# Substitutions in a minibinder against a bacterial PIN domain nuclease

Target, PIN domain nuclease: MRLLDSNILIYSQLSEYAYLRPFIFDQDSAVSKITQLEVLGFHRLNDEARQYFVSCFQFINLIEINNSIIDRAILLRQQRKMSLGDAIIAATALCYNATIITRNVKDFAEIAHLNVITPFIVNC

Starting binder: MSEEERLLEAIKKMTAEEVEANLDEIAEIAKRNGSSGIRRVFVLLISMAKETGDPQFKKIIRRLARLV

A model of the two together, with the target as the first chain:
Amino acid sequence: MRLLDSNILIYSQLSEYAYLRPFIFDQDSAVSKITQLEVLGFHRLNDEARQYFVSCFQFINLIEINNSIIDRAILLRQQRKMSLGDAIIAATALCYNATIITRNVKDFAEIAHLNVITPFIVNC
Amino acid sequence: MSEEERLLEAIKKMTAEEVEANLDEIAEIAKRNGSSGIRRVFVLLISMAKETGDPQFKKIIRRLARLV
């Protein structure tokens, strides 16, 4: 299972990041409900982008935030400084044995048993 | 009517089998209409997958993602 963060969806709408689109629509891909909140809750979201993201969240396997995820996120935040969003993503990945797909690998650095990769091509 | 709008109207009248048979051409037309064309085709196909319940549309959407 590959757990996508918000940047994967946001950048995938742009032509220069078309290589991200197979990650979004792959059958092994999933997103957290917290990612839905982050993307669709953005106050400057234009209508065309909103329609695209709504469709993405209807297609991608959407993982609910359950008690096991919250319990794990609590333990993570007790051990290190983490945002609520990052703690939910990390906890979800640990509960599902998923790989986090993100732009910023270091946001999840030093968390034991967590697999994190970036699909972004850095070469200019 | 624009080429993008003609494409979307044509897709709405297709079955999943017809969409798959024409997918290479749909992808080419969508790409030459820019990011807007590509996004609108995905939105339409996902809506059709939901409305019809036909699992073939999921395969079509995954294949389209690799073509564009």

All structures and binding outcomes here were predicted by computation, and none came from an assay.

## Isoleucine 61 to leucine, arginine 62 to lysine

With Leu61 and Lys62, the binder was predicted to hold the target far more loosely than the starting design, the first reference. In helix 4, Ile61 had rested against target Phe25 and Phe59. Arg62 had touched both, plus Gln27, and hydrogen-bonded to the Phe25 backbone. Lysine keeps the charge but lacks arginine's broad guanidinium group, which may have mattered, although the variant could not be placed reliably.

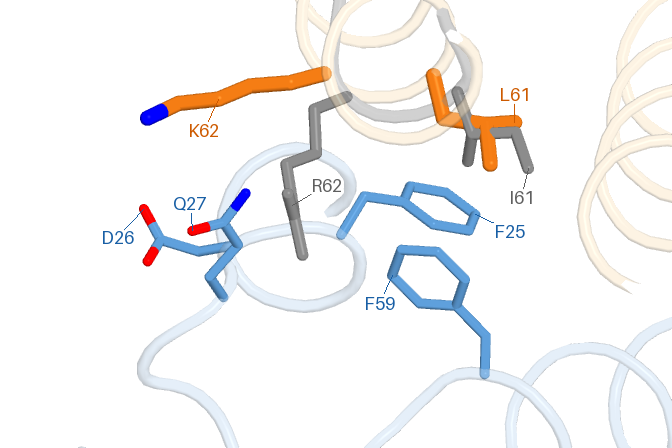
Arginine 62 to lysine and isoleucine 61 to leucine near target Phe25, Gln27 and Phe59, with old side chains gray, new ones orange and target residues blue. Each close-up shows one of several predicted models, with close polar atoms joined by dashes; the text counts only contacts that most of the models share.

## Isoleucine 38 to arginine, arginine 66 to leucine

The predicted binding outlook for Arg38 with Leu66 was strongly negative. Ile38, in helix 3, had only grazed target Arg21, whereas arginine pressed against it, suggesting repulsion between positive charges. Leu66, in helix 4, kept the contact with target Pro22.

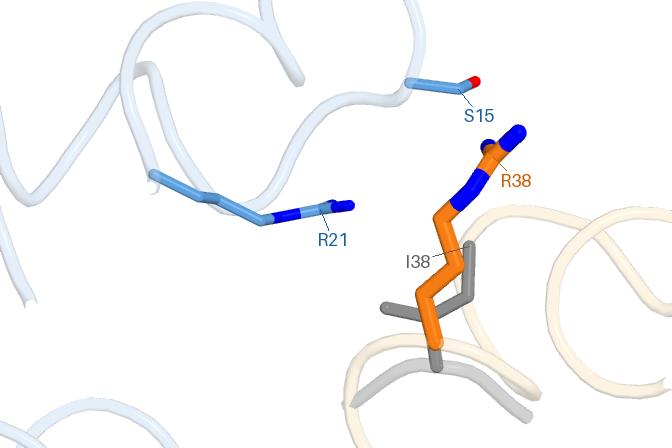
Isoleucine 38 to arginine near target Ser15 and Arg21.

## Arginine 39 to tyrosine, phenylalanine 42 to valine

Predictions placed Tyr39 with Val42, both in helix 3, below the reference. Tyr39 stayed against target Tyr52 and hydrogen-bonded to the Gln13 backbone, but gave up arginine's salt bridge with Glu48. Val42 touched target Tyr52 as well as Phe25, though without the former aromatic ring. Binder Ser35 also lost its hydrogen bond to target Ser15, leaving several possible causes.

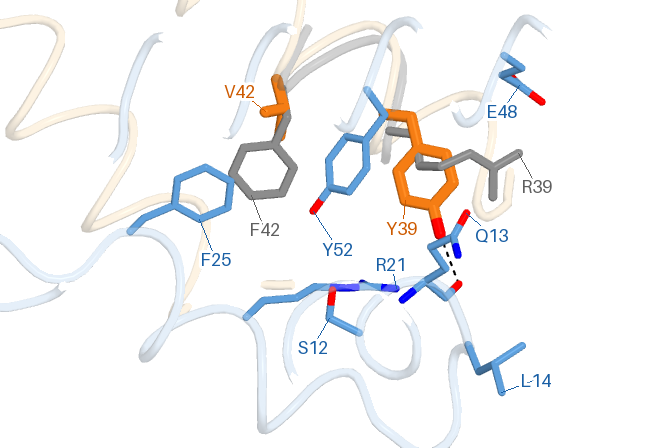
Arginine 39 to tyrosine and phenylalanine 42 to valine near target Gln13, Phe25, Glu48 and Tyr52.

## Valine 43 to serine, lysine 50 to leucine, lysine 58 to phenylalanine

Predicted affinity with Ser43, Leu50 and Phe58 turned out much lower, and no dependable complex emerged. Val43 and Lys50, in helix 3, had respectively met target Tyr52 and brushed Gln58. Lys58, in helix 4, had lain against target Phe59. Small, polar serine may have covered Tyr52 poorly, but its effect was not isolated.

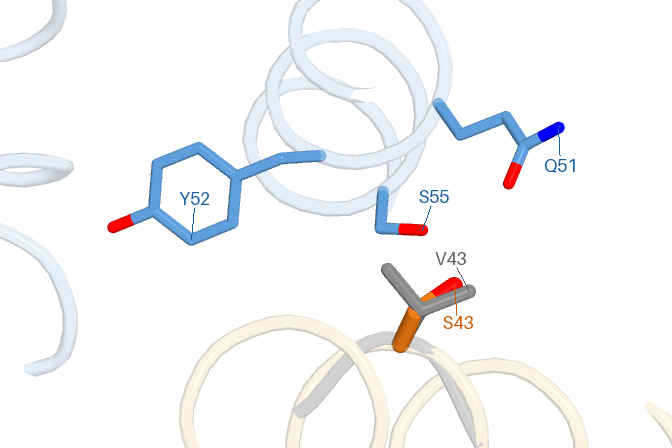
Valine 43 to serine near target Gln51, Tyr52 and Ser55, with the variant overlaid on the earlier design's pose.

## Lysine 58 to leucine, arginine 66 to glutamine

Here Leu58 and Gln66 lowered predicted binding. They kept their respective contacts with target Phe59 and Pro22. Both substitutions removed a positive charge from helix 4, but the contacts did not explain the decline.

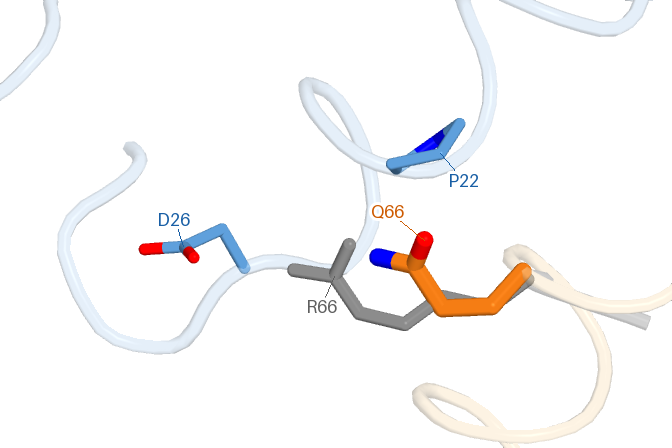
Arginine 66 to glutamine near target Pro22 and Asp26.

## Phenylalanine 42 to arginine, isoleucine 46 to alanine, isoleucine 61 to leucine

The Arg42, Ala46 and Leu61 variant showed far poorer predicted binding, and its position on the target was uncertain. The original residues had covered target Phe25 and Phe59, with Ile46 of helix 3 also meeting Ser55. Adding charge and removing bulk plausibly spoiled this nonpolar cluster.

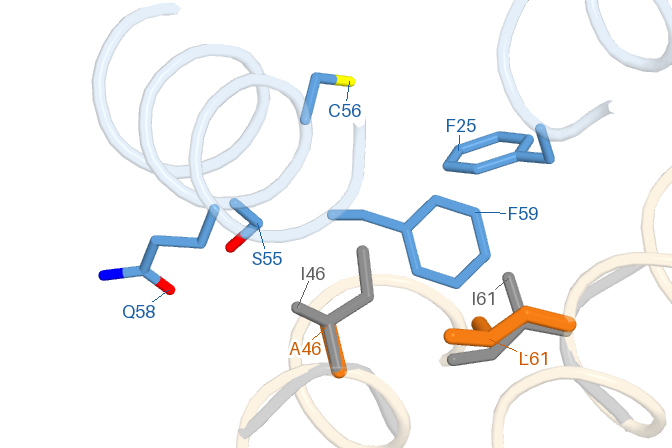
Isoleucine 46 to alanine and isoleucine 61 to leucine near target Phe25, Ser55 and Phe59, with the variant overlaid on the earlier design's pose.

## Alanine 65 to leucine, arginine 66 to aspartate

Carrying Leu65 and Asp66, the binder was expected to bind much more loosely, and had no trustworthy placement. Ala65, in helix 4, had sat against target Arg21 and Phe25, where leucine may have been too large. Aspartate also reversed the charge beside target Pro22.

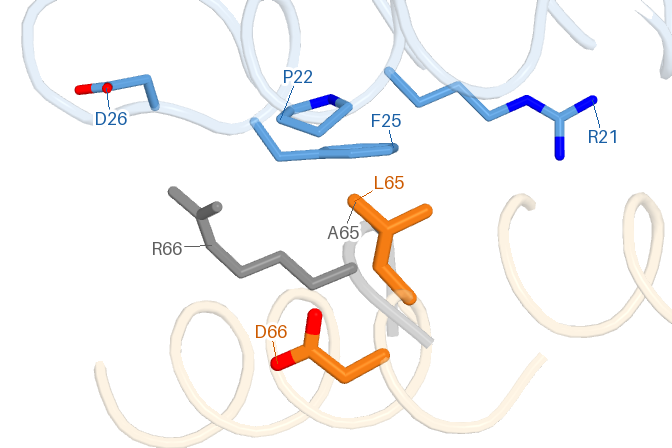
Alanine 65 to leucine and arginine 66 to aspartate near target Arg21, Pro22, Phe25 and Asp26.

## Isoleucine 46 to tyrosine, arginine 66 to methionine

For Tyr46 with Met66, the computed outlook was sharply negative. Ile46 had fitted against target Ser55 and Phe59, and Arg66 against Pro22. A tyrosine ring may have overfilled the first site, though the modelled complex was too uncertain to tell.

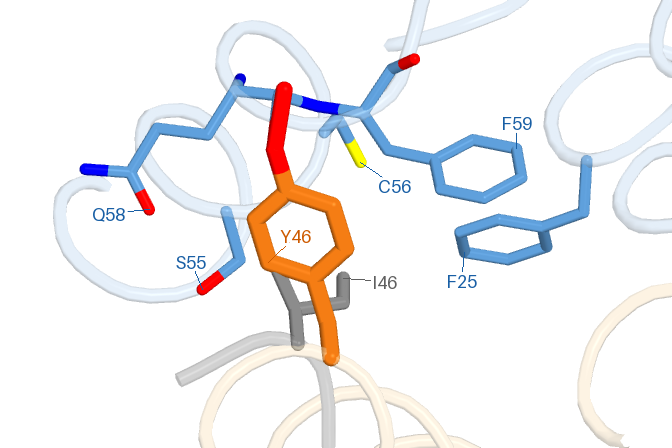
Isoleucine 46 to tyrosine near target Phe25, Ser55 and Phe59.

## Valine 43 to alanine, isoleucine 46 to valine, arginine 66 to tyrosine

Modelling put Ala43, Val46 and Tyr66 far below the reference, without settling on a binding position. Two helix 3 side chains shrank together, possibly thinning the cover over target Tyr52, Ser55 and Phe59. The new ring at the position facing target Pro22 could also have contributed.

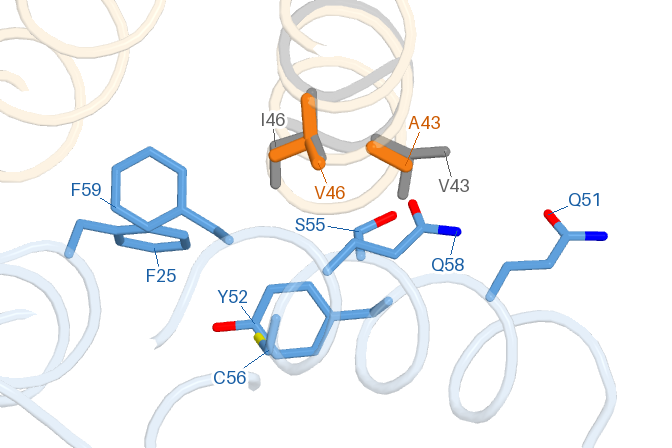
Isoleucine 46 to valine and valine 43 to alanine near target Tyr52, Ser55 and Phe59.

## Isoleucine 61 to leucine, alanine 65 to valine, arginine 66 to aspartate

Computed affinity with Leu61, Val65 and Asp66 came out much lower, and the new contacts could not be read reliably. These substitutions reshaped the helix 4 face that had met target Arg21, Pro22, Phe25 and Phe59. Valine is bulkier than alanine and less suited to helices, either of which may have hurt.

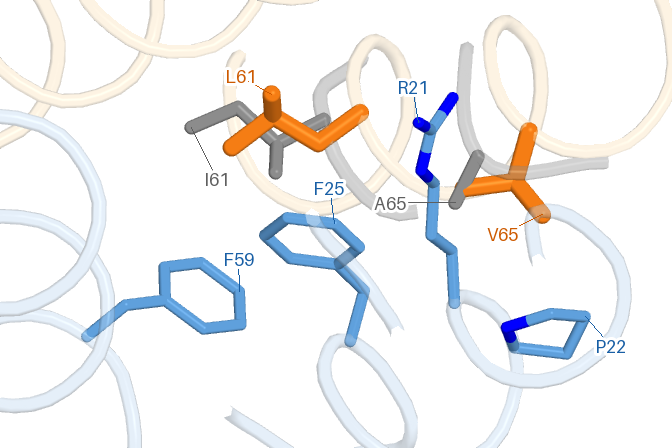
Alanine 65 to valine and isoleucine 61 to leucine near target Arg21, Phe25 and Phe59.

## Arginine 39 to tyrosine, phenylalanine 42 to isoleucine

Here Tyr39 and Ile42 reduced predicted binding. Tyr39 hydrogen-bonded to target Arg21 and the backbone of Ser12, Gln13 and Leu14, while Ile42 stayed against Phe25. The new bonds apparently did not offset losing the ring at binder position 42, the salt bridge to target Glu48 and the bond from binder Ser35 to target Ser15.

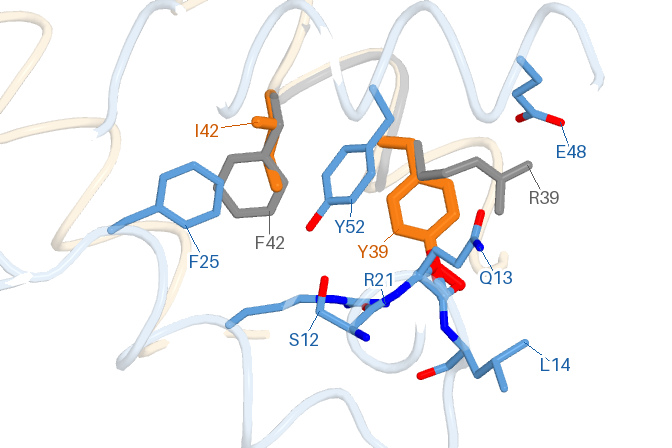
Arginine 39 to tyrosine and phenylalanine 42 to isoleucine near target Ser12, Gln13, Leu14, Arg21 and Phe25.

## Phenylalanine 42 to threonine, arginine 62 to methionine, alanine 65 to isoleucine

The Thr42, Met62 and Ile65 variant showed much poorer modelled binding and could not be docked with confidence. All three original residues had touched target Phe25. Losing a ring and a hydrogen-bonding side chain while enlarging the alanine probably disrupted the fit around it.

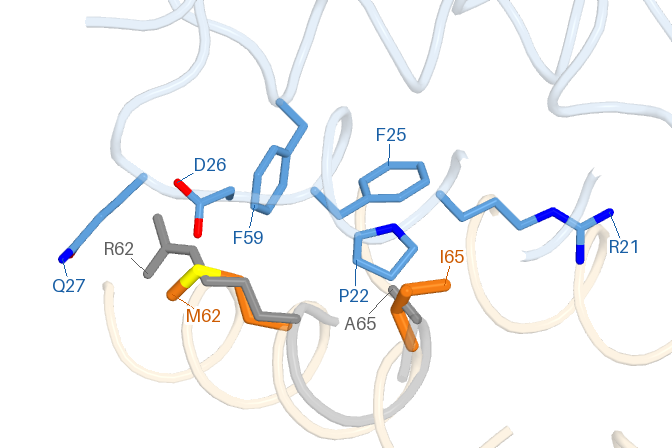
Arginine 62 to methionine and alanine 65 to isoleucine near target Arg21, Phe25, Gln27 and Phe59.

## Isoleucine 38 to valine, arginine 66 to histidine

With Val38 and His66, the binder was predicted to hold the target more tightly, and this variant became the reference. Val38 still only grazed target Arg21, and His66 lay against Pro22 as arginine had. A compact ring may suit proline's surface, but the unchanged contacts did not show which substitution helped.

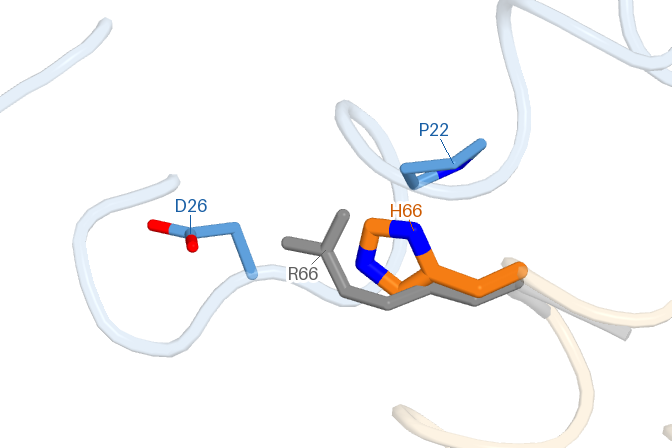
Arginine 66 to histidine near target Pro22 and Asp26.

## Phenylalanine 42 to leucine, valine 43 to threonine

The modelled outlook for Leu42 with Thr43 was negative. Leu42 touched target Phe25 and Tyr52, while the more polar Thr43 met Ser55 instead of Tyr52. As with earlier substitutions here, the result suggested that this stretch of helix 3 suited an aromatic ring beside a nonpolar neighbour.

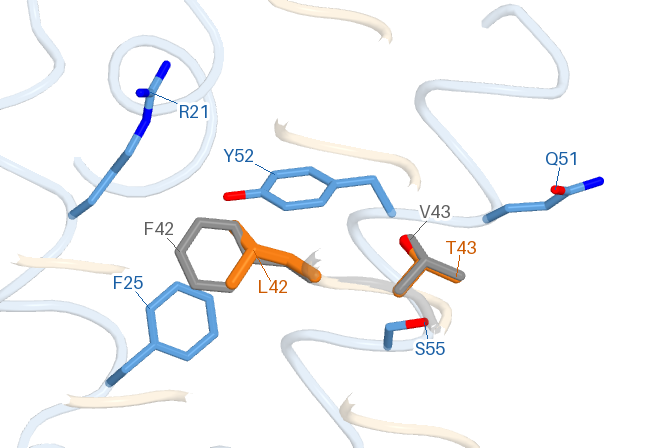
Phenylalanine 42 to leucine and valine 43 to threonine near target Phe25, Tyr52 and Ser55.

## Serine 35 to aspartate, arginine 39 to isoleucine, alanine 49 to leucine

Predictions placed Asp35, Ile39 and Leu49, all in helix 3, above the reference, and they were carried forward. In the outgoing reference, Ser35 had merely brushed target Gln13 and Ser15. Asp35 lay against Leu14 and hydrogen-bonded to both the side chain and backbone of Ser15, a natural role for a carboxylate beside a loop.

Ile39 kept the contacts with target Gln13 and Tyr52 but lost the hydrogen bond that Arg39 had by then formed with the Gln13 backbone. Leu49 reached target Phe59, where alanine had made no lasting contact. Both ends of the helix seemed better anchored, though no single substitution could be credited.

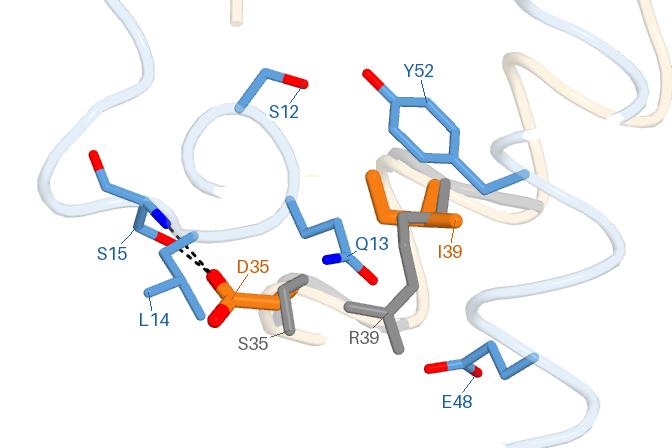
Arginine 39 to isoleucine and serine 35 to aspartate near target Gln13, Leu14, Ser15 and Tyr52.

## Isoleucine 39 to glutamate, lysine 58 to tyrosine

Expected affinity with Glu39 and Tyr58 turned out far lower. Glu39 still touched target Gln13 and Tyr52 but brought a negative charge close to Glu48, making repulsion a likely factor. Tyr58 kept the contact with target Phe59, and binder Phe42 gained one with Tyr52.

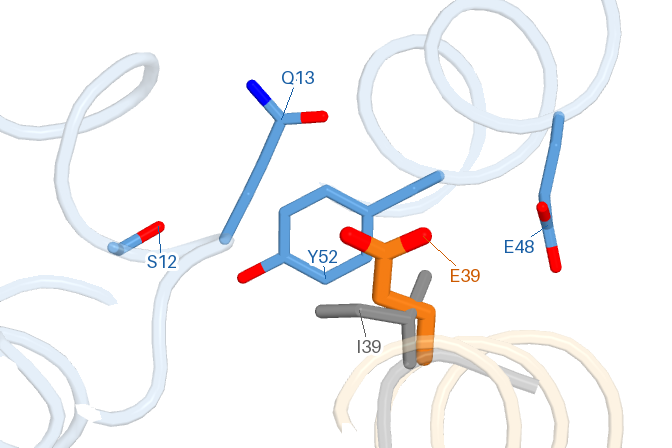
Isoleucine 39 to glutamate near target Gln13, Glu48 and Tyr52.

## Glutamate 28 to arginine, isoleucine 46 to valine

Here Arg28 and Val46 kept predicted binding about steady, and were not retained. Position 28, in helix 2, made no persistent target contact with either residue. Val46 still met target Ser55 and Phe59, and binder Val43 gained a contact with Gln51. Slight shortening at position 46 therefore seemed tolerable in this setting.

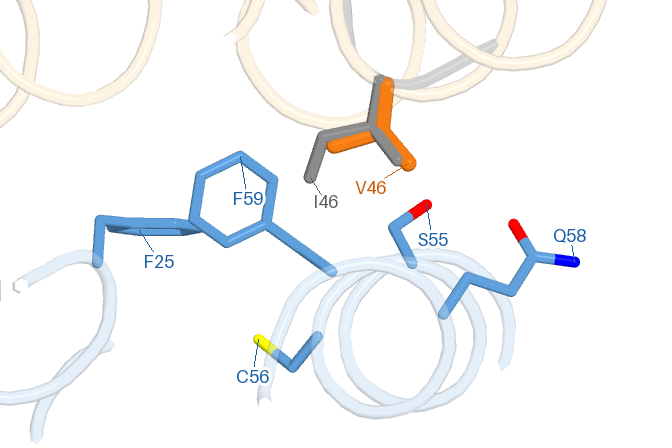
Isoleucine 46 to valine near target Ser55 and Phe59.

## Glutamate 20 to leucine, aspartate 24 to glutamate, arginine 40 to lysine

The Leu20, Glu24 and Lys40 variant showed essentially unchanged predicted binding, so the reference stood. Positions 20 and 24, in helix 2, remained without stable target contacts. Lys40, in helix 3, preserved arginine's charge and its glancing contact with target Glu48.

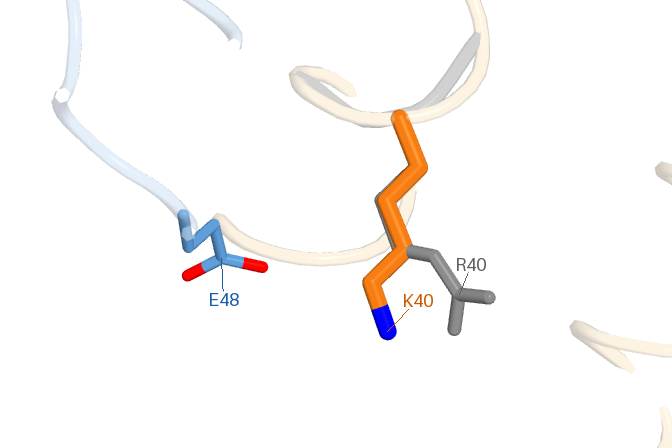
Arginine 40 to lysine near target Glu48.

## Isoleucine 46 to valine, leucine 49 to alanine, histidine 66 to threonine

With Val46, Ala49 and Thr66, the binder was predicted to bind more loosely. Val46 kept target Ser55, but neither it nor Ala49 reached Phe59, and Thr66 only skimmed Pro22. Since valine had been tolerated alongside Leu49, uncovering Phe59 from both positions was a plausible cause, as was the reduced proline contact.

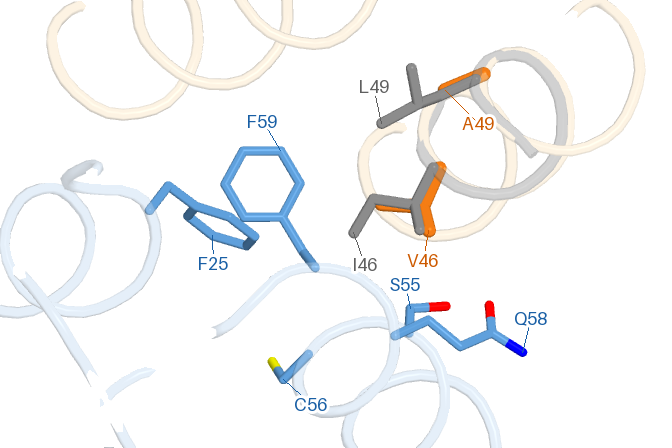
Isoleucine 46 to valine and leucine 49 to alanine near target Ser55 and Phe59.

## What the predictions favored at this target

The best design carried Asp35, Val38, Ile39, Leu49 and His66. It was predicted to bind far better than the start, with a confidently modelled interface.

Final binder: MSEEERLLEAIKKMTAEEVEANLDEIAEIAKRNGDSGVIRVFVLLISMLKETGDPQFKKIIRRLAHLV

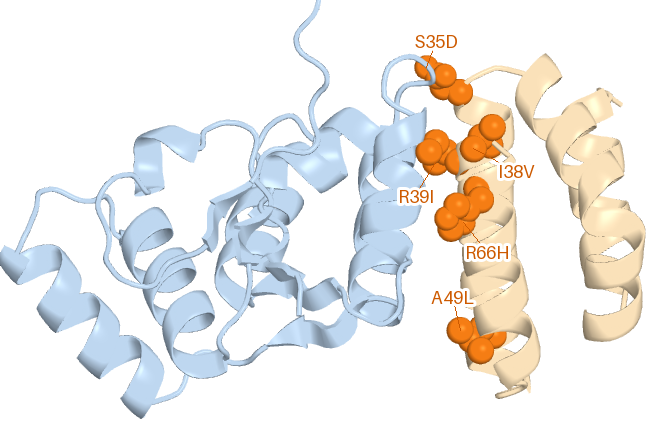
The final complex, with the target pale blue, the binder pale orange and side chains differing from the start shown as orange spheres.

Substitutions were always tested in groups, so preferences at single positions remained inferences. The predictions favored close, largely nonpolar cover of target Phe25, Tyr52 and Phe59. Helix 3 supplied aromatic Phe42 and aliphatic Ile39, Val43, Ile46 and Leu49. Helix 4 added Ile61, a small Ala65, the long chain of Lys58, and Arg62 with its bond to the target Phe25 backbone.

At the edges, the predictions favored binder Asp35 and Ser36 hydrogen-bonding to target Ser15 and Glu48 respectively, a small neutral Val38 near Arg21, and His66 against Pro22. They disfavored positive charge at binder position 38, negative charge at 39, losing the ring at 42, enlarging Ala65, and either overfilling position 46 or shrinking it together with its neighbours.